The starting design is a 64-residue minibinder that lays two helices against its target, a bacterial DUF1993 domain-containing protein. All structures here are computed, and the effect of each edit is inferred from a prediction rather than measured.

Target sequence: MSLTAYELSAGVFIRGLSNLKAQLMKAEAHAVASGGGESALLDARLSEEGRMQGAASDSPGDLHRYTLAAQVHWAAEGARLAMTQLLGAPRVPAASDARSFAELYQRLDATMSYLRDLVPGDLEAGLEREIVMEHRRGSMRSSGHQFLVAFAIPHFYYHVTAAYGILRNQGVRLTMGDFLGNWGAS

Starting binder: SDEDDKKIAKLRILQAYVNFKIVLVYEKMEATDDDEEEDKLLEEFKELMKIADIIMKAIEKLQS

Folding the sequences together gives this model.
């Protein structure tokens, strides 16, 4: 039995987002237990260098500039936008504005609901279609398959991994099992 | 074959590197306000995407 376009795209994102949500629930429990507050976790970054340099830093790798909240936002929004692009819709990103774990859960749940409702047949056509990534200075073109494999999935896990790293740096007890989740849903 | 499997493994390591580089270049493009730097990064992004396509097609050929 071969894997479907849905399983390789939306299915991948749903699993990663579900695991990310479970990690955040542990983070919220940690904040309650430690008395440190949710704002301290949501505003945490991978490194002090990112905070001191700010958003205008010329350093490669913007991983260090994003807060936990922003990493979670861009993981979820990146997954949603990837699927809308495969379906031929314009890329219109939402702003990162969550200020609580509850708001992050709402974003994650809404994104997973959107992904679950996608029609698998539409995604098969999307993998064959040319994707145009519009940018202020120009555009880039690739097949849907190339876009998914070379950009969308790596970009998703770039932010998921950053969120995981921030949480561990802040003392939240997460293991490899929390990151990988339950991959064997037979 | 075992030789094809070894080639595929090396290509997948290269693929992982290239894909990660694509994301780093993309994030840098999103962060910069310098038009000249942004133009250079966009061209680098396009070149990396072409390299990624070549790697993917090479793997597919070995699996066929």
């Amino acid at each position: 039995m071969s894997l479907t376009a849905y399983e390789l795209s939306a299915g991948v994102f749903i699993r990663g987002l579900s695991n990310l949500k479970a990690q955040l629930m542990k983070a919220e429990a940690h904040a309650v237990a430690s008395g440190g507050g949710e704002s301290a976790l949501l505003d945490a970054r991978l490194s002090e260098e990112g905070r001191m340099q700010g958003a205008a830093s010329d350093s490669p790798g913007d991983l260090h500039r994003y807060t936990l909240a922003a990493q979670v936002h861009w993981a979820a929004e990146g997954a949603r936008l990837a699927m809308t692009q495969l379906l031929g819709a314009p890329r219109v990103p939402a702003a990162s504005d969550a200020r609580s774990f509850a708001e992050l859960y709402q974003r994650l749940d809404a994104t997973m609901s959107y992904l679950r409702d996608l029609v698998p047949g539409d995604l098969e056509a999307g993998l064959e279609r040319e994707i145009v990534m519009e940018h202020r200075r120009g555009s880039m073109r690739s097949s849907g398959h190339q876009f998914l494999v070379a950009f969308a999935i790596p970009h998703f896990y770039y932010h998921v991994t950053a969120a995981y790293g921030i949480l561990r740096n802040q003392g939240v007890r997460l293991t490899m099992g929390d990151f990988l989740g339950n991959w064997g849903a037979s | 074959s075992d030789e094809d499997d070894k080639k595929i493994a090396k290509l997948r390591i290269l693929q992982a590197y290239v894909n990660f580089k694509i994301v780093l270049v993309y994030e840098k493009m999103e962060a910069t306000d310098d038009d000249e730097e942004e133009d250079k990064l966009l061209e680098e992004f396009k070149e990396l995407m072409k390299i990624a396509d070549i790697i993917m097609k090479a793997i597919e050929k070995l699996q066929s």

The binder's first helix rests on a largely aromatic stretch of the target, including F151, H155 and Y158. Its second runs from the target's R136 and R137, past M140, to Q146. Each variant is built on and compared with the parent sequence, meaning the best design so far.

Binder L24 rests on target Y158, while E27 hydrogen-bonds to target Y66, H155 and H159. Following L24I/E27K, how does the binder compare with the starting design? It is predicted to bind better, and both edits carry forward. I24 still meets Y158, and K27 keeps the two histidine bonds while packing on Y158 and H159. A positive charge may suit a site near the target's acidic D62, though this pair cannot separate the edits.

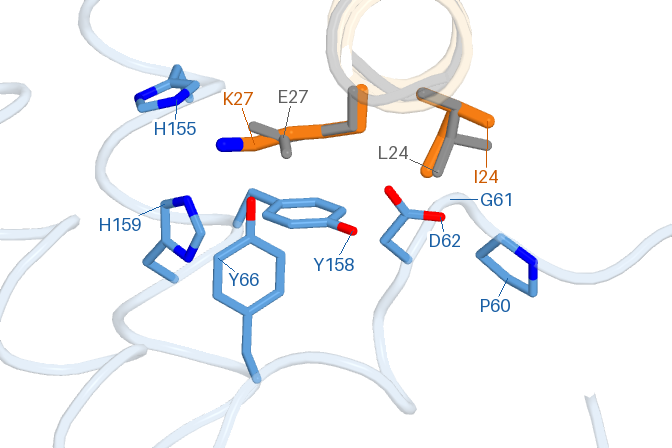
E27K and L24I near target D62, Y66, H155, Y158 and H159, with old side chains gray, new ones orange and target residues blue. Each close-up shows one of several predicted models, with close polar atoms joined by dashes; some don't hold up in repeat predictions, and the text doesn't count them.

Binder N19 hydrogen-bonds to the backbone of target V149 and touches A150 and P154, while M49 lies on target M140 and Q146. What would you anticipate from N19G/M49F? The prediction is an improvement, and both edits join the parent sequence. G19 hardly reaches the target, but F49 spreads across its M133, M140, S142, Q146, A150 and F151. The ring plausibly fills this mostly nonpolar patch better, although the glycine may also contribute.

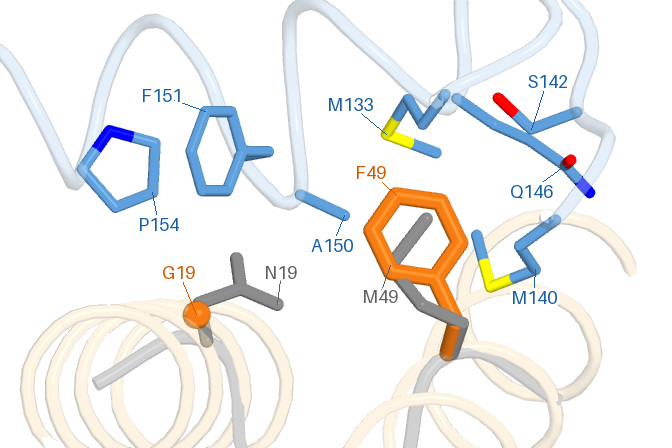
M49F and N19G beside target M133, M140, Q146, A150, F151 and P154.

Binder E37 has no lasting contact, whereas E38 hydrogen-bonds to target H135 and forms a salt bridge with R136. Does E37M/E38R raise binding? It doesn't; predicted binding falls, so the parent sequence stays. M37 finds no steady partner either. R38 still lies on target H135 and R137, but it replaces attraction to R136 with a like charge, the likeliest cause.

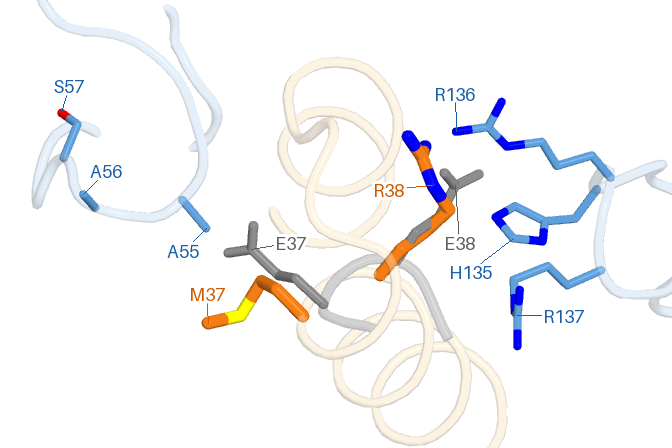
E38R and E37M with target H135, R136 and R137.

Binder K27 bonds to target H155 and H159, and M56 packs against target H145 and Q146. Would K27I/M56L bind more weakly or more strongly? Much more weakly, the prediction says, and the pair is set aside. L56 keeps the same neighbors. I27 touches target D62 and Y158 but cannot hydrogen-bond through its side chain, which makes it the stronger suspect.

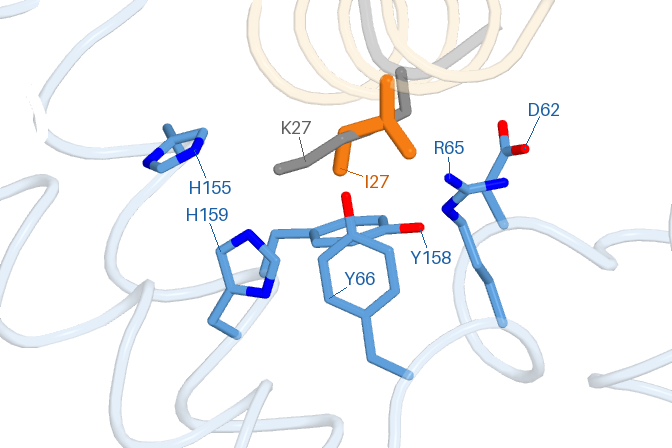
K27I among target D62, Y66, H155, Y158 and H159.

Binder E30 only grazes target Y66. Does E30F weaken the interaction? Yes, the modelled interaction weakens, and E30 stays. The new ring merely brushes target P60, and contacts this sparse do not explain the loss.

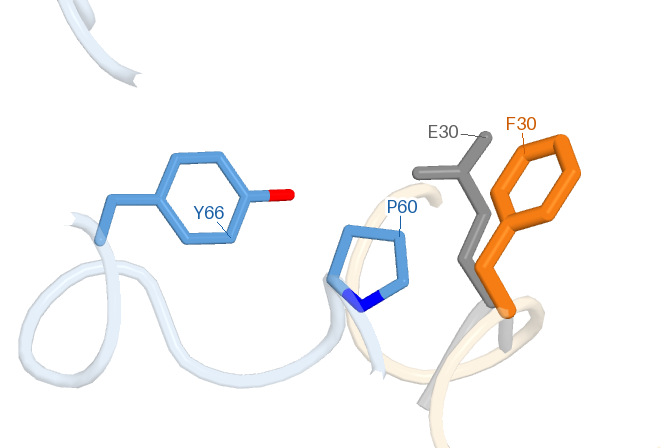
E30F near target P60 and Y66.

Now judge K27E, which changes the binder lysine bonded to target H155 and H159 on its own: does binding drop? Yes, it is predicted to drop, so the lysine stays. E27 bonds to target Y66 but loses both histidine bonds and puts a negative charge near D62. This single edit supports the idea that lysine's charge and hydrogen bonding suit the site.

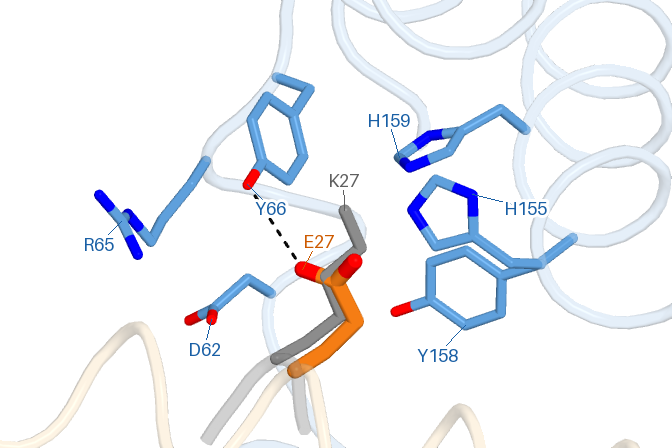
K27E with target D62, R65, Y66, H155 and H159.

Binder F20 sits against target Y157 and Y158, and A31 against target R65. How does F20M/A31G compare with the parent sequence? It is expected to bind comparably and is not adopted. M20 retains Y158, while G31 nearly loses touch with R65. Methionine may cover enough of the tyrosine to stand in for a ring.

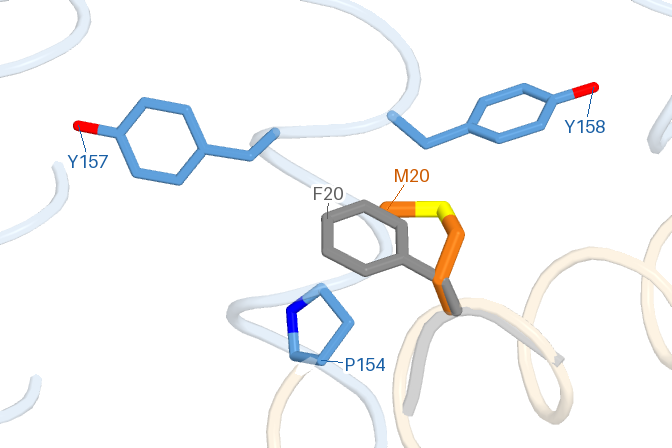
F20M beside target P154, Y157 and Y158.

Binder I22 makes only glancing contact with target A150 and F151. What would you expect from I22H? A steep decline in predicted binding, so I22 remains. The model can no longer place the binder with confidence, leaving no new contacts to interpret. A polar ring might disturb the packing between the binder's helices, but that is conjecture.

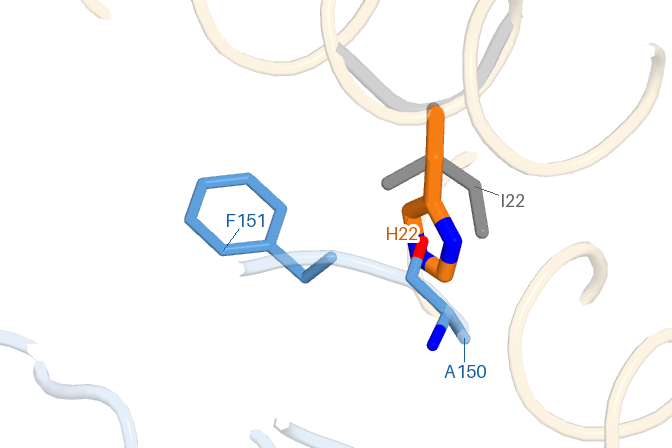
I22H near target A150 and F151.

Binder F20 meets target Y157 and Y158, and F49 covers the patch around target M140. Does F20I/F49M strengthen binding? No, it lowers it in the model, and both phenylalanines stay. I20 leaves the tyrosines and just skims target P154, while M49 gives up target M133, S142 and F151. Lost packing at either position could be responsible.

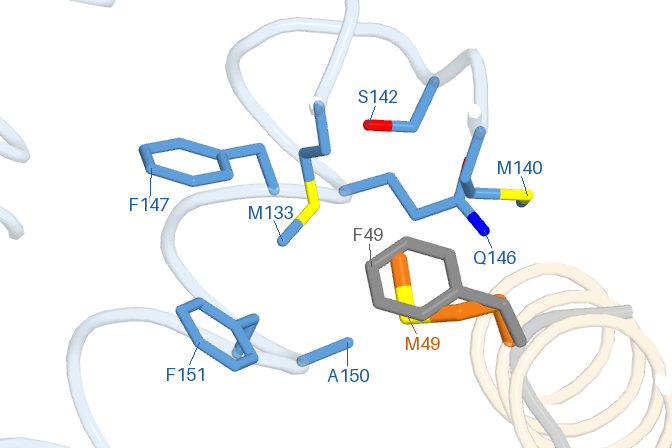
F49M against target M133, M140, S142, Q146, A150 and F151.

Binder Y26 packs against target F151. Would Y26L bind more weakly or more strongly? Far more weakly, according to the prediction, and the tyrosine is kept. L26 also touches F151, so the contacts alone do not account for the fall. Tyrosine's flat ring and longer reach may matter here.

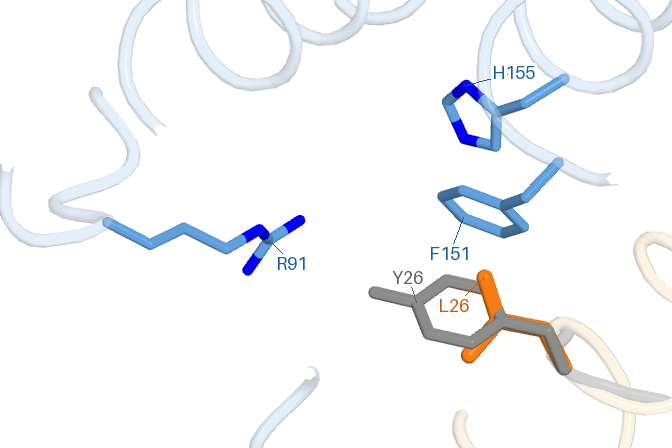
Y26L with target R91, F151 and H155.

Binder K27 holds the two target histidines, and F49 spans the M140 patch. Does K27E/F49M weaken the interaction? Yes, the computed interaction weakens greatly, and neither edit is kept. E27 bonds to target Y66 and H155 but not H159, and M49 contacts only target Q146. K27E alone cost less on this same parent sequence, which suggests that F49 makes its own contribution.

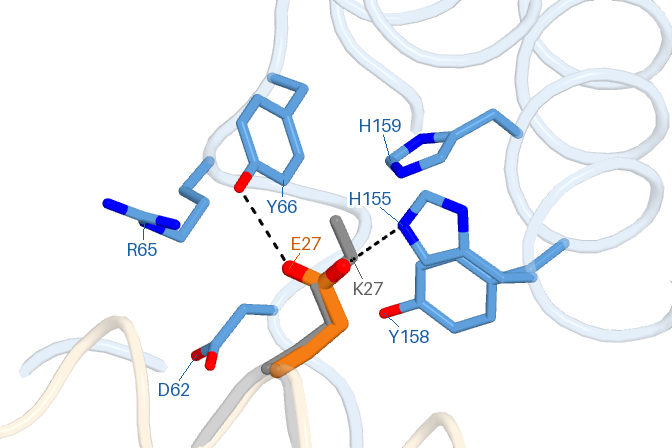
K27E beside target D62, Y66, H155, Y158 and H159.

Binder V23 nestles against target P154, H155 and Y158. With V23I, does binding drop? No, predicted binding holds steady, and the parent sequence is unchanged. I23 keeps all three neighbors and adds target F151. There seems to be room for an extra carbon, but little reward for it.

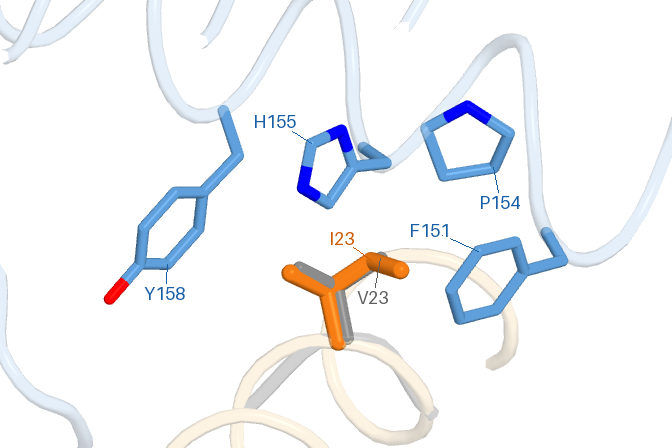
V23I among target F151, P154, H155 and Y158.

Binder E38 hydrogen-bonds to target H135 and pairs with R136. Following E38Y, how does the binder compare? It is predicted to bind better and becomes the parent sequence. Y38 bonds to both the side chain and backbone of H135 and packs along H135, R136 and R137. Binder M29 and T32 also gain backbone hydrogen bonds with R136. These gains apparently outweigh the loss of salt bridges from binder positions 35 and 38 to R136.

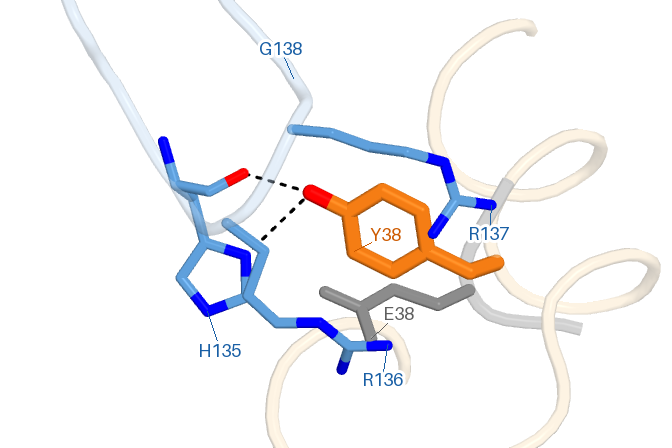
E38Y alongside target H135, R136, R137 and G138.

Binder G19 scarcely touches target A150 and P154, while D35 has a salt bridge and a backbone hydrogen bond with target R137. What would you anticipate from G19V/D35T? A large predicted decline, and both are discarded. T35 almost loses R137. V19 packs on A150 and P154, but neighboring binder F20 loses target P154 and Y157. The missing charge pair, crowding by valine, or both could be the cause.

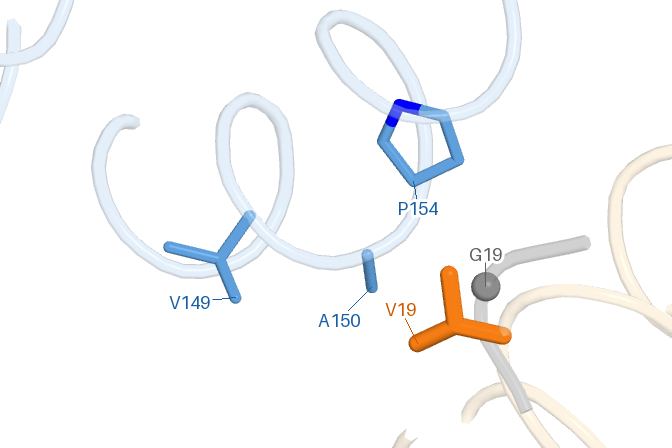
G19V next to target V149, A150 and P154.

Binder G19 lies close to target A150 and P154, and M56 covers target H145, Q146 and V149. Does G19S/M56L raise binding? It doesn't; modelled binding goes down, and the parent sequence stands. L56 misses V149. S19 packs on A150 and P154, and binder F20 again loses P154 and Y157. That repeat hints that a side chain at 19 nudges the helix away, though neither edit is isolated.

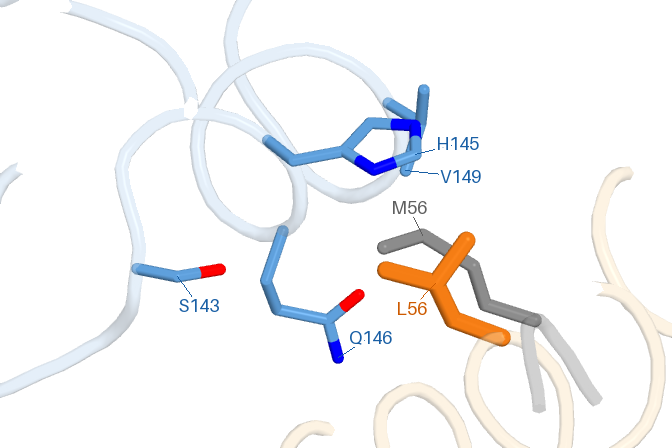
M56L near target H145, Q146 and V149.

Binder Y26 now touches target H135 as well as F151, and M29 has a backbone hydrogen bond with target R136. Would Y26L/M29R bind more weakly or more strongly? More weakly, by prediction, so neither carries forward. L26 keeps only F151, and R29 loses the bond and only brushes target E134, H135 and R136. Leucine has already fared poorly alone, so arginine's share is unclear.

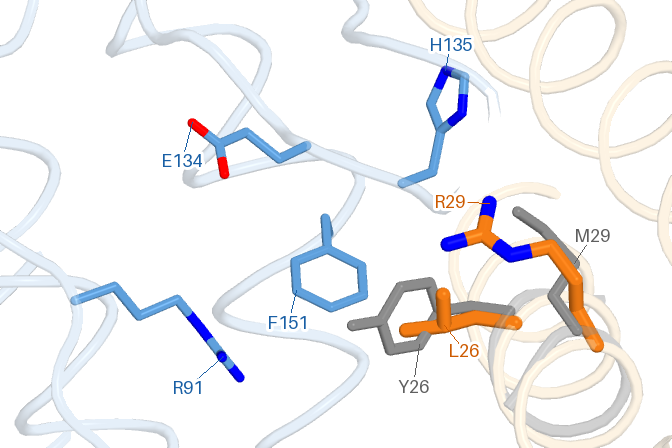
Y26L and M29R with target R91, E134, H135 and F151.

Binder A52 shares a backbone hydrogen bond with target Q146. Does A52I weaken the interaction? Yes, it is predicted to, and the alanine stays. I52 reaches target A150, but the bond disappears and binder F49 loses target Q146 and F151. The branched side chain probably crowds the nearby ring.

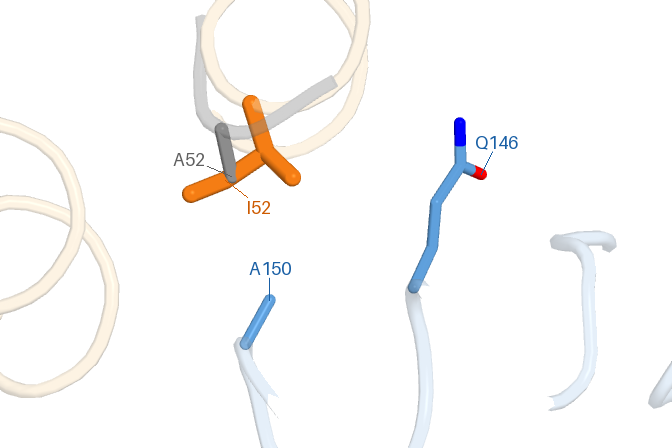
A52I beside target Q146 and A150.

The best design overall carries N19G/L24I/E27K/E38Y/M49F. It is predicted to bind far better than the start, with a confidently modelled interface.

Final binder: SDEDDKKIAKLRILQAYVGFKIVIVYKKMEATDDDEEYDKLLEEFKELFKIADIIMKAIEKLQS

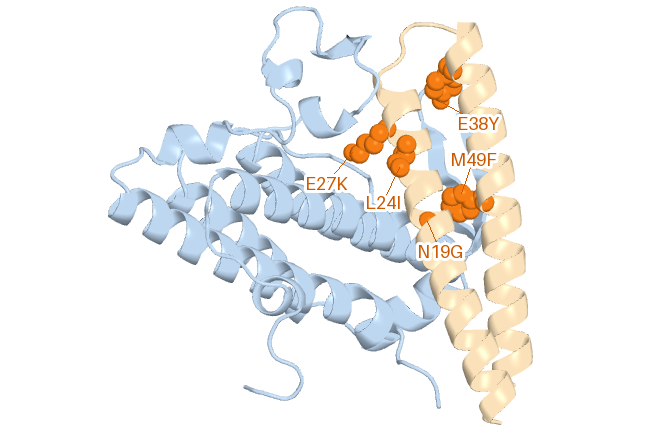
The final complex, with the target pale blue, the binder pale orange and side chains changed from the start as orange spheres.

Against this target, the predictions favor lysine at binder position 27, bonding to target Y66, H155 and H159 near D62, and phenylalanine at 49, filling the patch around target M140 and F151. They favor tyrosine at 26, against target F151, and at 38, along target H135 to R137, with acidic binder D35 and D39 beside R137. Nonpolar side chains at binder 20 and 23 cover target Y158, with some latitude: methionine appears tolerated at 20 and isoleucine at 23.

The predictions also favor keeping binder I22 and E30 despite their light contacts, and keeping 52 small. Glycine at 19 and methionine at 56 look preferable, though neither was changed alone. The main things to avoid are an acidic or nonpolar residue at binder 27, a positive charge facing target R136, smaller replacements for the rings at 26 and 49, and added bulk that gains a contact by displacing a neighbor.